# Tuning a nanobody against a peptidase A2 domain protein

The target is the Peptidase A2 domain-containing protein from Elusimicrobia bacterium RIFCSPLOWO2_01_FULL_59_12.

Target sequence: MNKIQFPYKRYPGAPGAPPTCRPVIPVTLFAGKGVAEFHALIDSGADPCTFPGLVAKDLGFKIEKGERRLFSGIGDSVMAYRHTTLITVAKIRLAVEVYYSHQWDDMPFGLLGQEGFFSRFSVHFDYKKKLVHLSRYSL

Starting nanobody, numbered sequentially rather than by an antibody scheme: QWQLVESGGGLVQAGGSLRLSCTASGFALVRYNVGWYRQTAGNEREWVAFISISGYTDYADSVKGRFTISRDNAKNTVYLQMNSLKPEDTAVYYCAALSFALRYRSWGQGTPVTVSS

Predicted structure:
């Protein structure tokens, strides 16, 4: 399989901070008859894939019906809900367990993490050229 | 520069009502999730209510049905309408502007609420 590449995207920083460039790529999510076009950060530091709860509105489901999980971190906890979601990345469709939370509704992108995404793609980050290259595992 | 100011606290009889306000200056509050929290002496801050940038609201069980969070973007303000107040609602109330995308949290100074029997 040939590599598929995406440019990094620019995002504003916090007040007084410079903008950042991140490997955020387009994704399409499917659930039942619902379809949502969004973006996701390729994040090797994330375990599950996560998306803002407002994305589920376009998919036609209420997130609270999924299995609940408390995500704990320094300073904040996030209540999120698991749903099996079909995600198209680089024209490849994946069935992935996705966690959704309305506490993430200010995020302009979701996260593609170790579980479900990095298990299916070899990823090469070229920060100097501001490109990310994806290759699907042949097996 | 960036400030959140709570107001509307005070002394009220049990069963009464208060409306708290959280007004931002120096930034647009519409671009943040907003939470209300409360704290009594010697305890950690307790979450009370939440409103997302998309308008989704949620409440702690102890206040559900009695408190209502709302947003007025034209006034750069979030409100907490507190009805059917109980003595156990006595606390200092804080609002917080929250951004997960920016890893940002900013607190107000707090407004004291006392509910007497």
């Amino acid at each position: 399989m040939n590599k598929i590449q995406f440019p990094y995207k620019r995002y504003p920083g916090a007040p007084g901070a410079p903008p950042t460039c991140r490997p955020v790529i387009p994704v399409t999510l499917f659930a039942g008859k619902g379809v949502a076009e969004f973006h996701a950060l390729i994040d090797s530091g994330a375990d599950p894939c996560t998306f803002p709860g407002l994305v589920a509105k376009d998919l036609g489901f209420k997130i609270e019906k999924g299995e609940r999980r408390l995500f704990s971190g320094i300073g904040d906890s996030v209540m999120a809900y698991r749903h099996t979601t079909l995600i198209t990345v680089a024209k490849i469709r994946l069935a992935v367990e996705v966690y959704y939370s309305h506490q993430w509704d200010d995020m302009p992108f979701g996260l593609l993490g170790q579980e479900g995404f990095f298990s299916r793609f070899s990823v090469h980050f070229d920060y100097k050229k501001k490109l990310v290259h994806l290759s699907r595992y042949s097996l | 520069q960036w400030q959140l100011v709570e107001s509307g606290g005070g002394l009220v009889q049990a069963g009464g009502s208060l409306r708290l306000s959280c007004t931002a200056s120096g930034f647009a509050l519409v671009r943040y999730n907003v939470g209300w929290y409360r704290q009594t002496a010697g305890n950690e801050r307790e979450w009370v209510a939440f409103i997302s940038i998309s308008g989704y609201t949620d409440y702690a069980d102890s206040v559900k049905g009695r408190f209502t969070i709302s947003r007025d973007n034209a006034k750069n303000t979030v409100y907490l309408q507190m009805n059917s107040l109980k003595p156990e609602d006595t606390a200092v109330y804080y609002c917080a502007a929250l951004s997960f995308a920016l890893r940002y949290r900013s607190w107000g100074q707090g407004t004291p609420v006392t509910v007497s029997s």

Every structure and outcome here comes from computing and comparing predicted complexes, not from measurement.

## The CDR3 and CDR2 loops

Problem: The binder's Leu102 rests against target Gly13 and Ala14, while its Arg105 forms a salt bridge with target Asp76 and a hydrogen bond to the backbone of target Gly75. Do L102N and R105I together give the target a stronger partner?

Solution: No, the predicted partner is weaker, and the starting design stays. The mutant has no reliable pose to inspect. Losing either a nonpolar contact or a charge pair could be responsible.

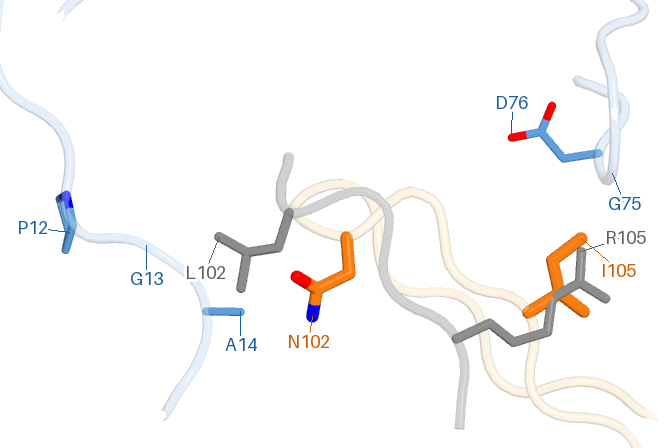
L102N and R105I near target Gly13, Ala14, Gly75 and Asp76, with old side chains gray, new ones orange and target residues blue. The close-ups each come from a single predicted structure, whose polar contacts are dashed; some don't hold up in repeat predictions, and the text doesn't count them.

Problem: In CDR2, binder Ser54 touches target Leu54 and hydrogen-bonds to target Asp105. What is the expected effect of S54T on binding?

Solution: It is expected to enhance binding greatly, and the mutant becomes the running best. Thr54 keeps the hydrogen bond. Binder Trp47 now meets target Leu70 and Ser77, and binder Tyr37 bonds to that serine's backbone, although binder Asn33 and Tyr56 lose hydrogen bonds. Threonine's branched side chain may steady the loop and shift how the nanobody sits.

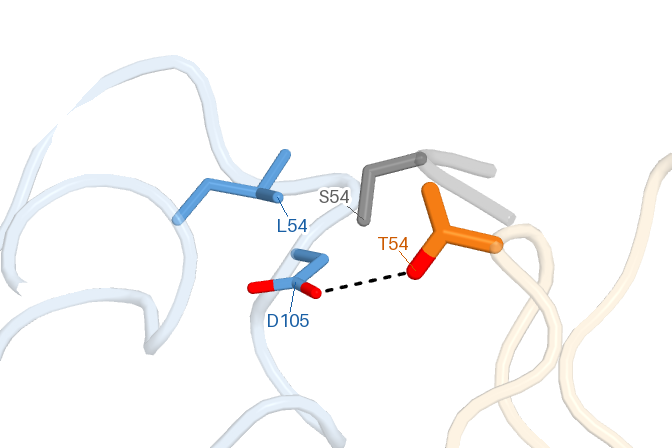
S54T beside target Leu54 and Asp105.

## The nonpolar tip of CDR3

Problem: Binder Phe100 nestles among target Asp76, Val78, Gln103, Trp104 and Met107, and binder Ala101 touches target Asp106 and Met107. Both backbones hydrogen-bond to Asp106. Do F100L and A101V improve complementarity?

Solution: No, predicted binding worsens sharply. Leu100 keeps its backbone bond but packs only against target Trp104 and Met107. Val101 trades its earlier contacts for target Pro108. Leucine probably underfills the site, though valine may share the blame.

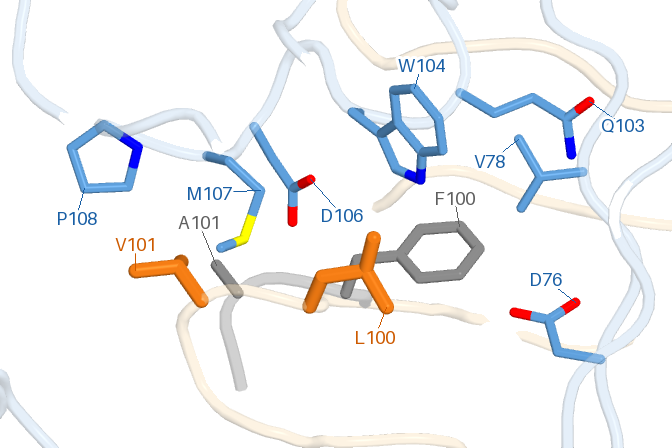
F100L and A101V among target Val78, Trp104, Asp106, Met107 and Pro108.

Problem: In the running best, binder Leu102 leans on target Ala14. Would L102N alone tighten or loosen the grip?

Solution: It loosens the modelled grip considerably, leaving no trustworthy pose. Asparagine is close to leucine in size but polar, which suggests that nonpolar character matters here.

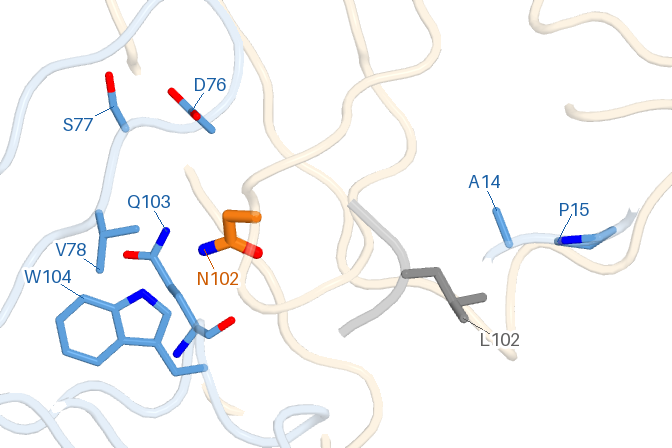
L102N laid onto the earlier design's pose, with target residues including Ala14, Pro15 and Asp76.

Problem: Binder Phe100 spans the target surface from Asp76 and Val78 to Gln103, Trp104 and Met107. Does F100M make a stronger partner than the running best?

Solution: No, a much weaker one is predicted. Like leucine, methionine holds target Trp104 and Met107 but lets go of Asp76, Val78 and Gln103. A flexible chain apparently cannot bridge the site as a broad, flat ring does.

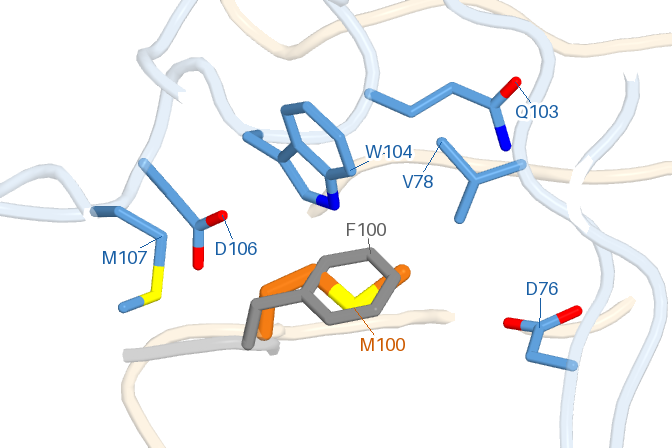
F100M among target Asp76, Val78, Gln103, Trp104 and Met107.

Problem: L102V shortens the binder side chain that touches target Ala14. What effect on binding should we expect?

Solution: It is expected to diminish binding. Val102 touches target Gly13 and Ala14, and binder Tyr104 picks up target Pro15, so the contacts do not explain the decline. Branching next to the backbone may suit this loop less well.

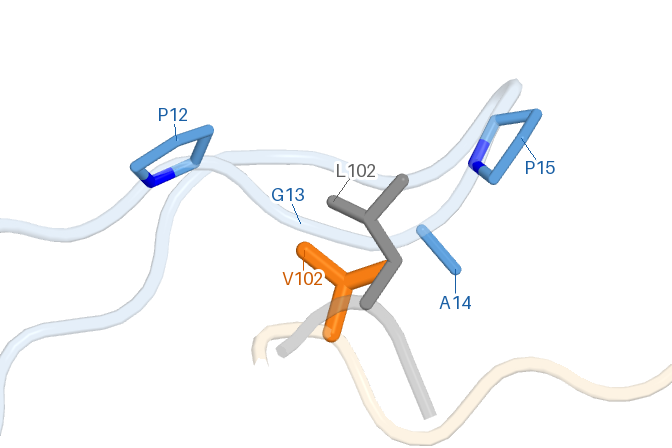
L102V beside target Pro12, Gly13, Ala14 and Pro15.

Problem: L102G removes that binder side chain from beside target Ala14 altogether. Does it improve complementarity?

Solution: No, computed binding is far worse, and the nanobody cannot be placed with confidence. Glycine offers little packing surface and probably makes the loop too flexible.

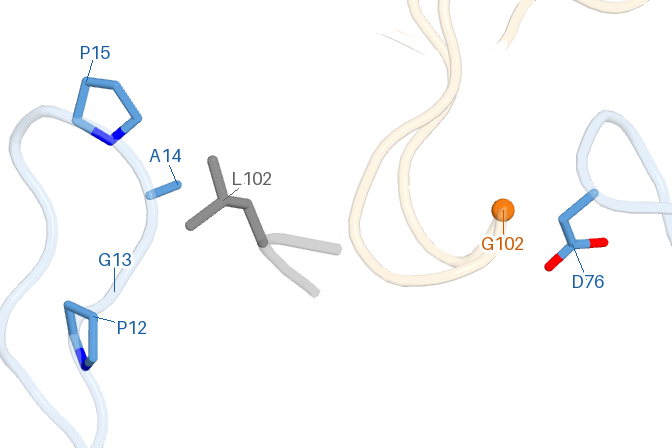
L102G laid onto the earlier design's pose, near target Pro12, Gly13, Ala14 and Pro15.

## The edge of CDR2

Problem: Binder Asp58 makes a salt bridge with target Arg68 and a hydrogen bond with target Tyr81. Would D58N tighten or loosen the hold?

Solution: It is predicted to loosen it. Asn58 loses both interactions and only grazes target Met79, Tyr81 and Gln103. The two side chains have nearly the same shape, so the negative charge is probably what counts.

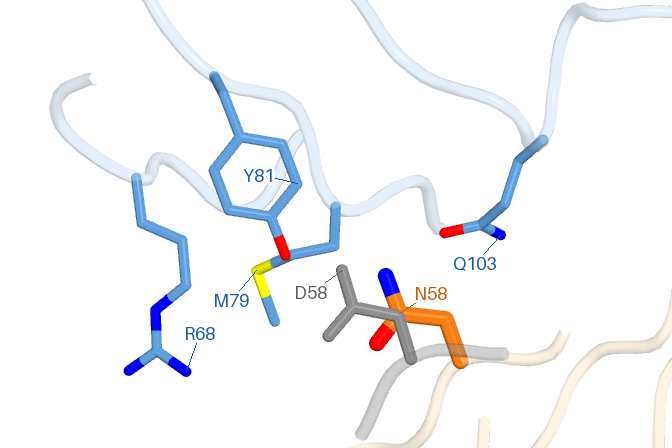
D58N with target Arg68, Met79, Tyr81 and Gln103.

## Around target Asp106

Problem: Binder Phe100 lies between target Val78 and Trp104, and binder Ala101 sits against target Asp106 and Met107. Do F100Y and A101Y give the target a stronger partner?

Solution: No, the prediction is a weaker one. Tyr101 reaches target Pro108 and Phe109 but loses the backbone bond to Asp106, while Tyr100 loses target Asp76 and Gln103. The added hydroxyl at binder position 100 may fit poorly, but the two effects cannot be separated.

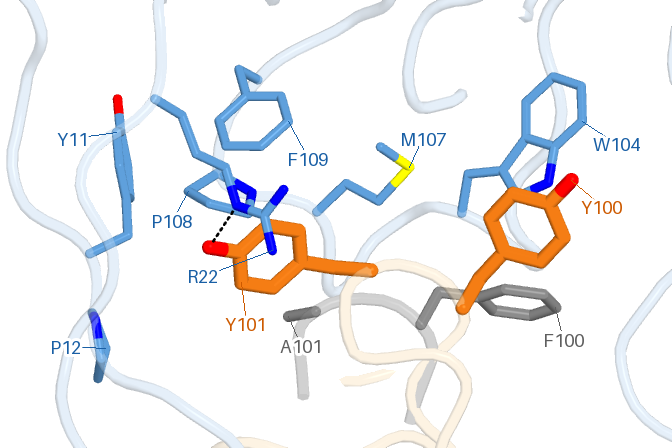
F100Y and A101Y with target residues including Trp104, Met107, Pro108 and Phe109.

Problem: Binder Ala101 hydrogen-bonds to target Asp106 through its backbone. How is A101P expected to affect binding?

Solution: It is expected to diminish binding severely, and no dependable pose emerges. Proline lacks a backbone amide hydrogen and restricts the chain's angles, so it likely distorts the loop tip.

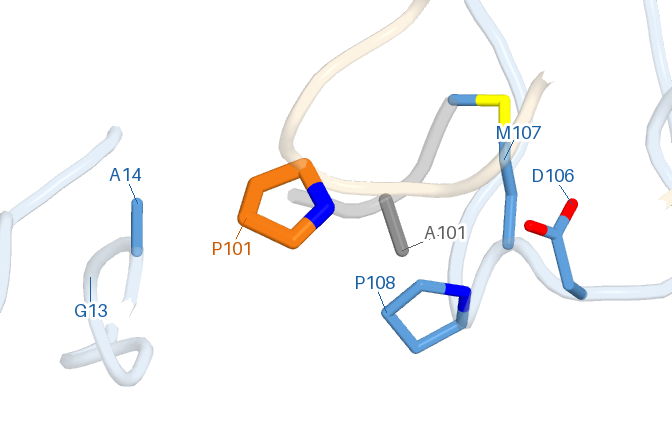
A101P near target Asp106, Met107 and Pro108.

Problem: Binder Ser99 hydrogen-bonds to target Asp106, and binder Leu102 contacts target Ala14. Do S99T and L102T improve the fit at the interface?

Solution: No, modelled binding worsens greatly, with a pose too uncertain to read. Thr102 is both polar and branched near the backbone, echoing the earlier asparagine and valine, though Thr99 could also crowd its site.

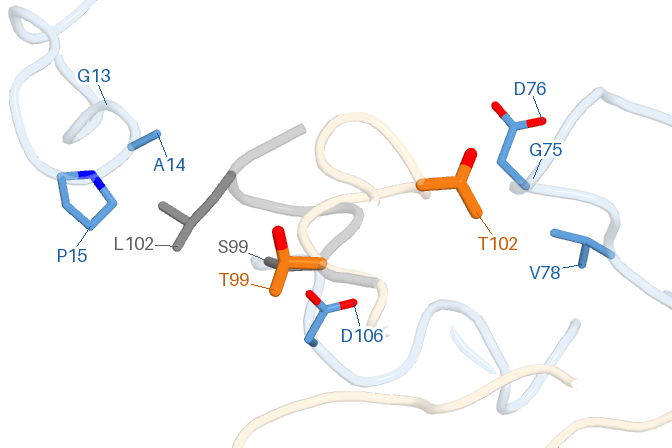
S99T and L102T laid onto the earlier design's pose, with target residues including Ala14 and Asp106.

Problem: In CDR1, binder Asn33 only brushes target Gln103 and Asp106. Would N33Y tighten or loosen the grip?

Solution: It loosens the predicted grip a great deal. There is no convincing pose to show why, but tyrosine may be too bulky for this gap.

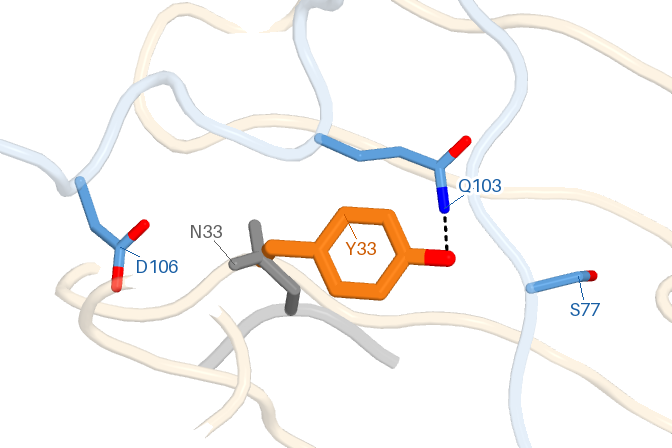
N33Y near target Ser77, Gln103 and Asp106.

Problem: N33L replaces the same lightly engaged binder asparagine, and A101F replaces the binder alanine lying on target Asp106 and Met107. Does this pair make a stronger partner?

Solution: Yes, a stronger one is predicted, and both mutations join the running best. Leu33 settles against target Gln103. Phe101 keeps alanine's contacts, including the backbone bond, and adds target Tyr11, Pro12, Pro108 and Phe109. Covering this patch of aromatic and proline rings plausibly helps, although neither mutation is tested alone.

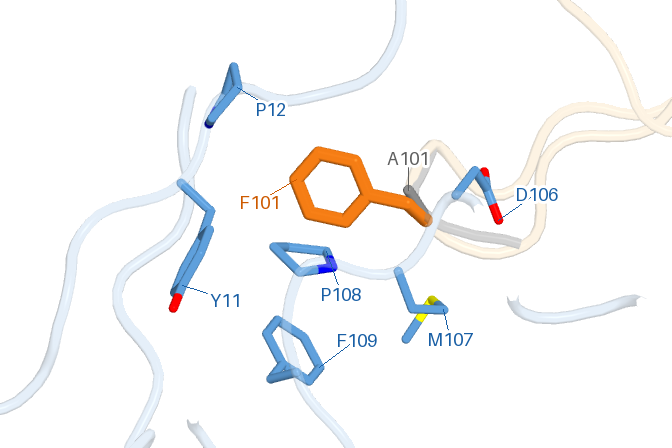
A101F among target Tyr11, Pro12, Asp106, Met107, Pro108 and Phe109.

## The flanks of CDR3 and CDR2

Problem: Binder Leu102 touches target Ala14, and binder Arg103 sits near another positive charge, target Arg22. What is the expected effect of L102I with R103T?

Solution: The pair is expected to diminish binding greatly, and the mutant finds no reliable pose. Any relief of repulsion seems to be outweighed. Isoleucine branches near the backbone, as valine and threonine do, but the loss of binder Arg103 may matter too.

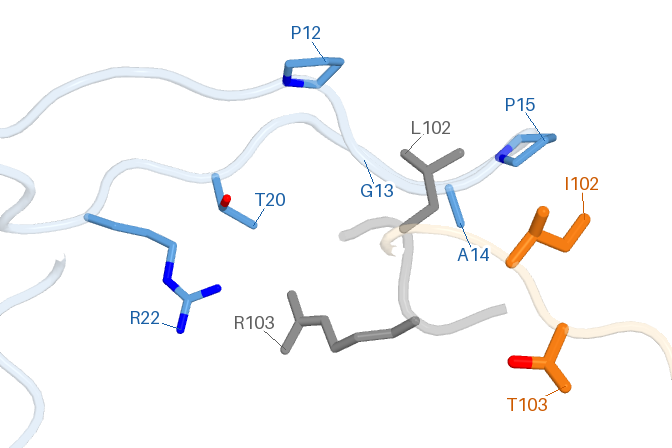
L102I and R103T laid onto the earlier design's pose, near target Ala14, Thr20 and Arg22.

Problem: Binder Tyr56 lies against target His102. Does Y56N improve complementarity?

Solution: No, predicted binding worsens. Asn56 still touches that histidine and even hydrogen-bonds to it, while binder Thr54 shifts its packing from target Leu54 to Asp105. The ring's broad surface appears to be worth more than the new bond.

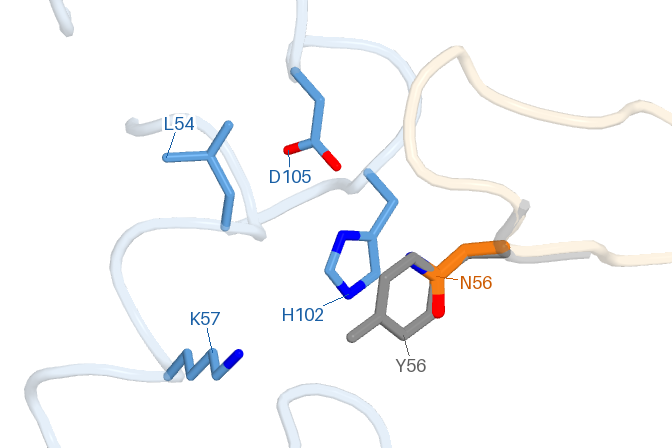
Y56N with target Leu54, Lys57, His102 and Asp105.

Problem: Binder Leu98, at the base of CDR3, makes no lasting contact with the target. Would L98G tighten or loosen the grip?

Solution: It tightens the computed grip and is carried forward. Gly98 makes no lasting contact either, but binder Tyr104 gains target Pro15, and binder Phe101 loses its backbone bond to target Asp106. The benefit is presumably indirect, with glycine letting the loop settle differently.

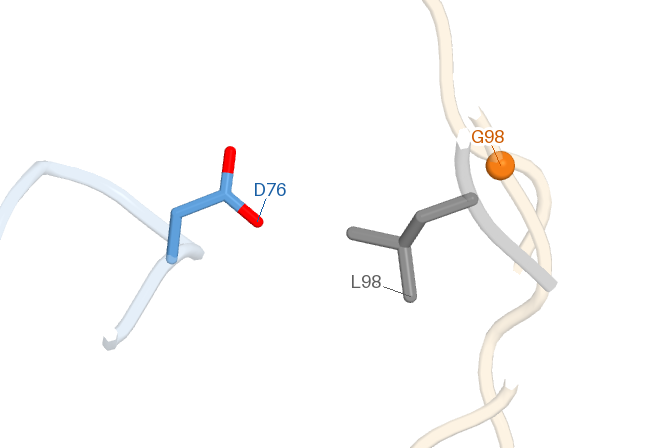
L98G shown with target Asp76.

Problem: Binder Ser52 rests against target His102. Does S52G give the target a stronger partner than the running best?

Solution: No, the modelled partner is weaker. Gly52 loses the histidine, and binder Arg105 stops packing against target Gly75, although binder Phe100 regains a backbone bond to target Asp106. Serine likely supplies both a small contact and some stiffness to CDR2.

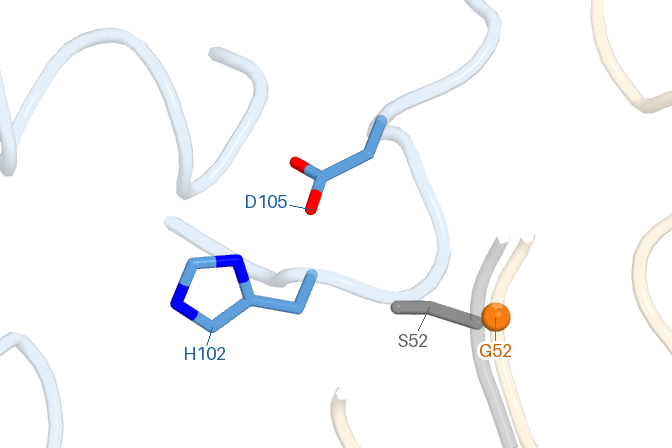
S52G near target His102 and Asp105.

## The whole interface

The best design carries N33L, S54T, L98G and A101F. It is predicted to bind far better than the start, and its interface is modelled with confidence.

Final sequence: QWQLVESGGGLVQAGGSLRLSCTASGFALVRYLVGWYRQTAGNEREWVAFISITGYTDYADSVKGRFTISRDNAKNTVYLQMNSLKPEDTAVYYCAAGSFFLRYRSWGQGTPVTVSS

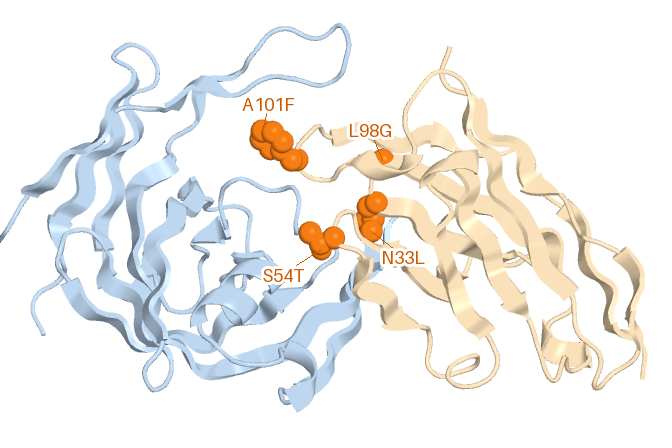
The final complex, with the target pale blue, the binder pale orange and the side chains that differ from the start as orange spheres.

What does this target want from a binder? The predictions favor an aromatic CDR3 tip, with Phe100 bridging target Val78 and Trp104, and Phe101 covering the patch around target Tyr11 and Phe109. Polar anchors flank it: binder Ser99 bonds to target Asp106, and binder Arg105 pairs with target Asp76. The loop fares best with glycine at 98 and leucine at 102. Neither has a steady target contact in the final complex, so both may act through loop shape.

In CDR2, the predictions favor threonine at 54 facing target Asp105, serine at 52 and tyrosine at 56 against target His102, and a negative charge at 58 for target Arg68. Framework Trp47 adds packing against target Leu70, Ser77 and Met79. In CDR1, leucine at 33 suits target Gln103, at least in the company of binder Phe101.

On the binder, the predictions argue against losing the ring at 100 or 56, placing proline at 101 or tyrosine at 33, neutralizing Asp58, trimming Ser52 to glycine, and swapping Leu102 for something polar, tiny or branched near the backbone.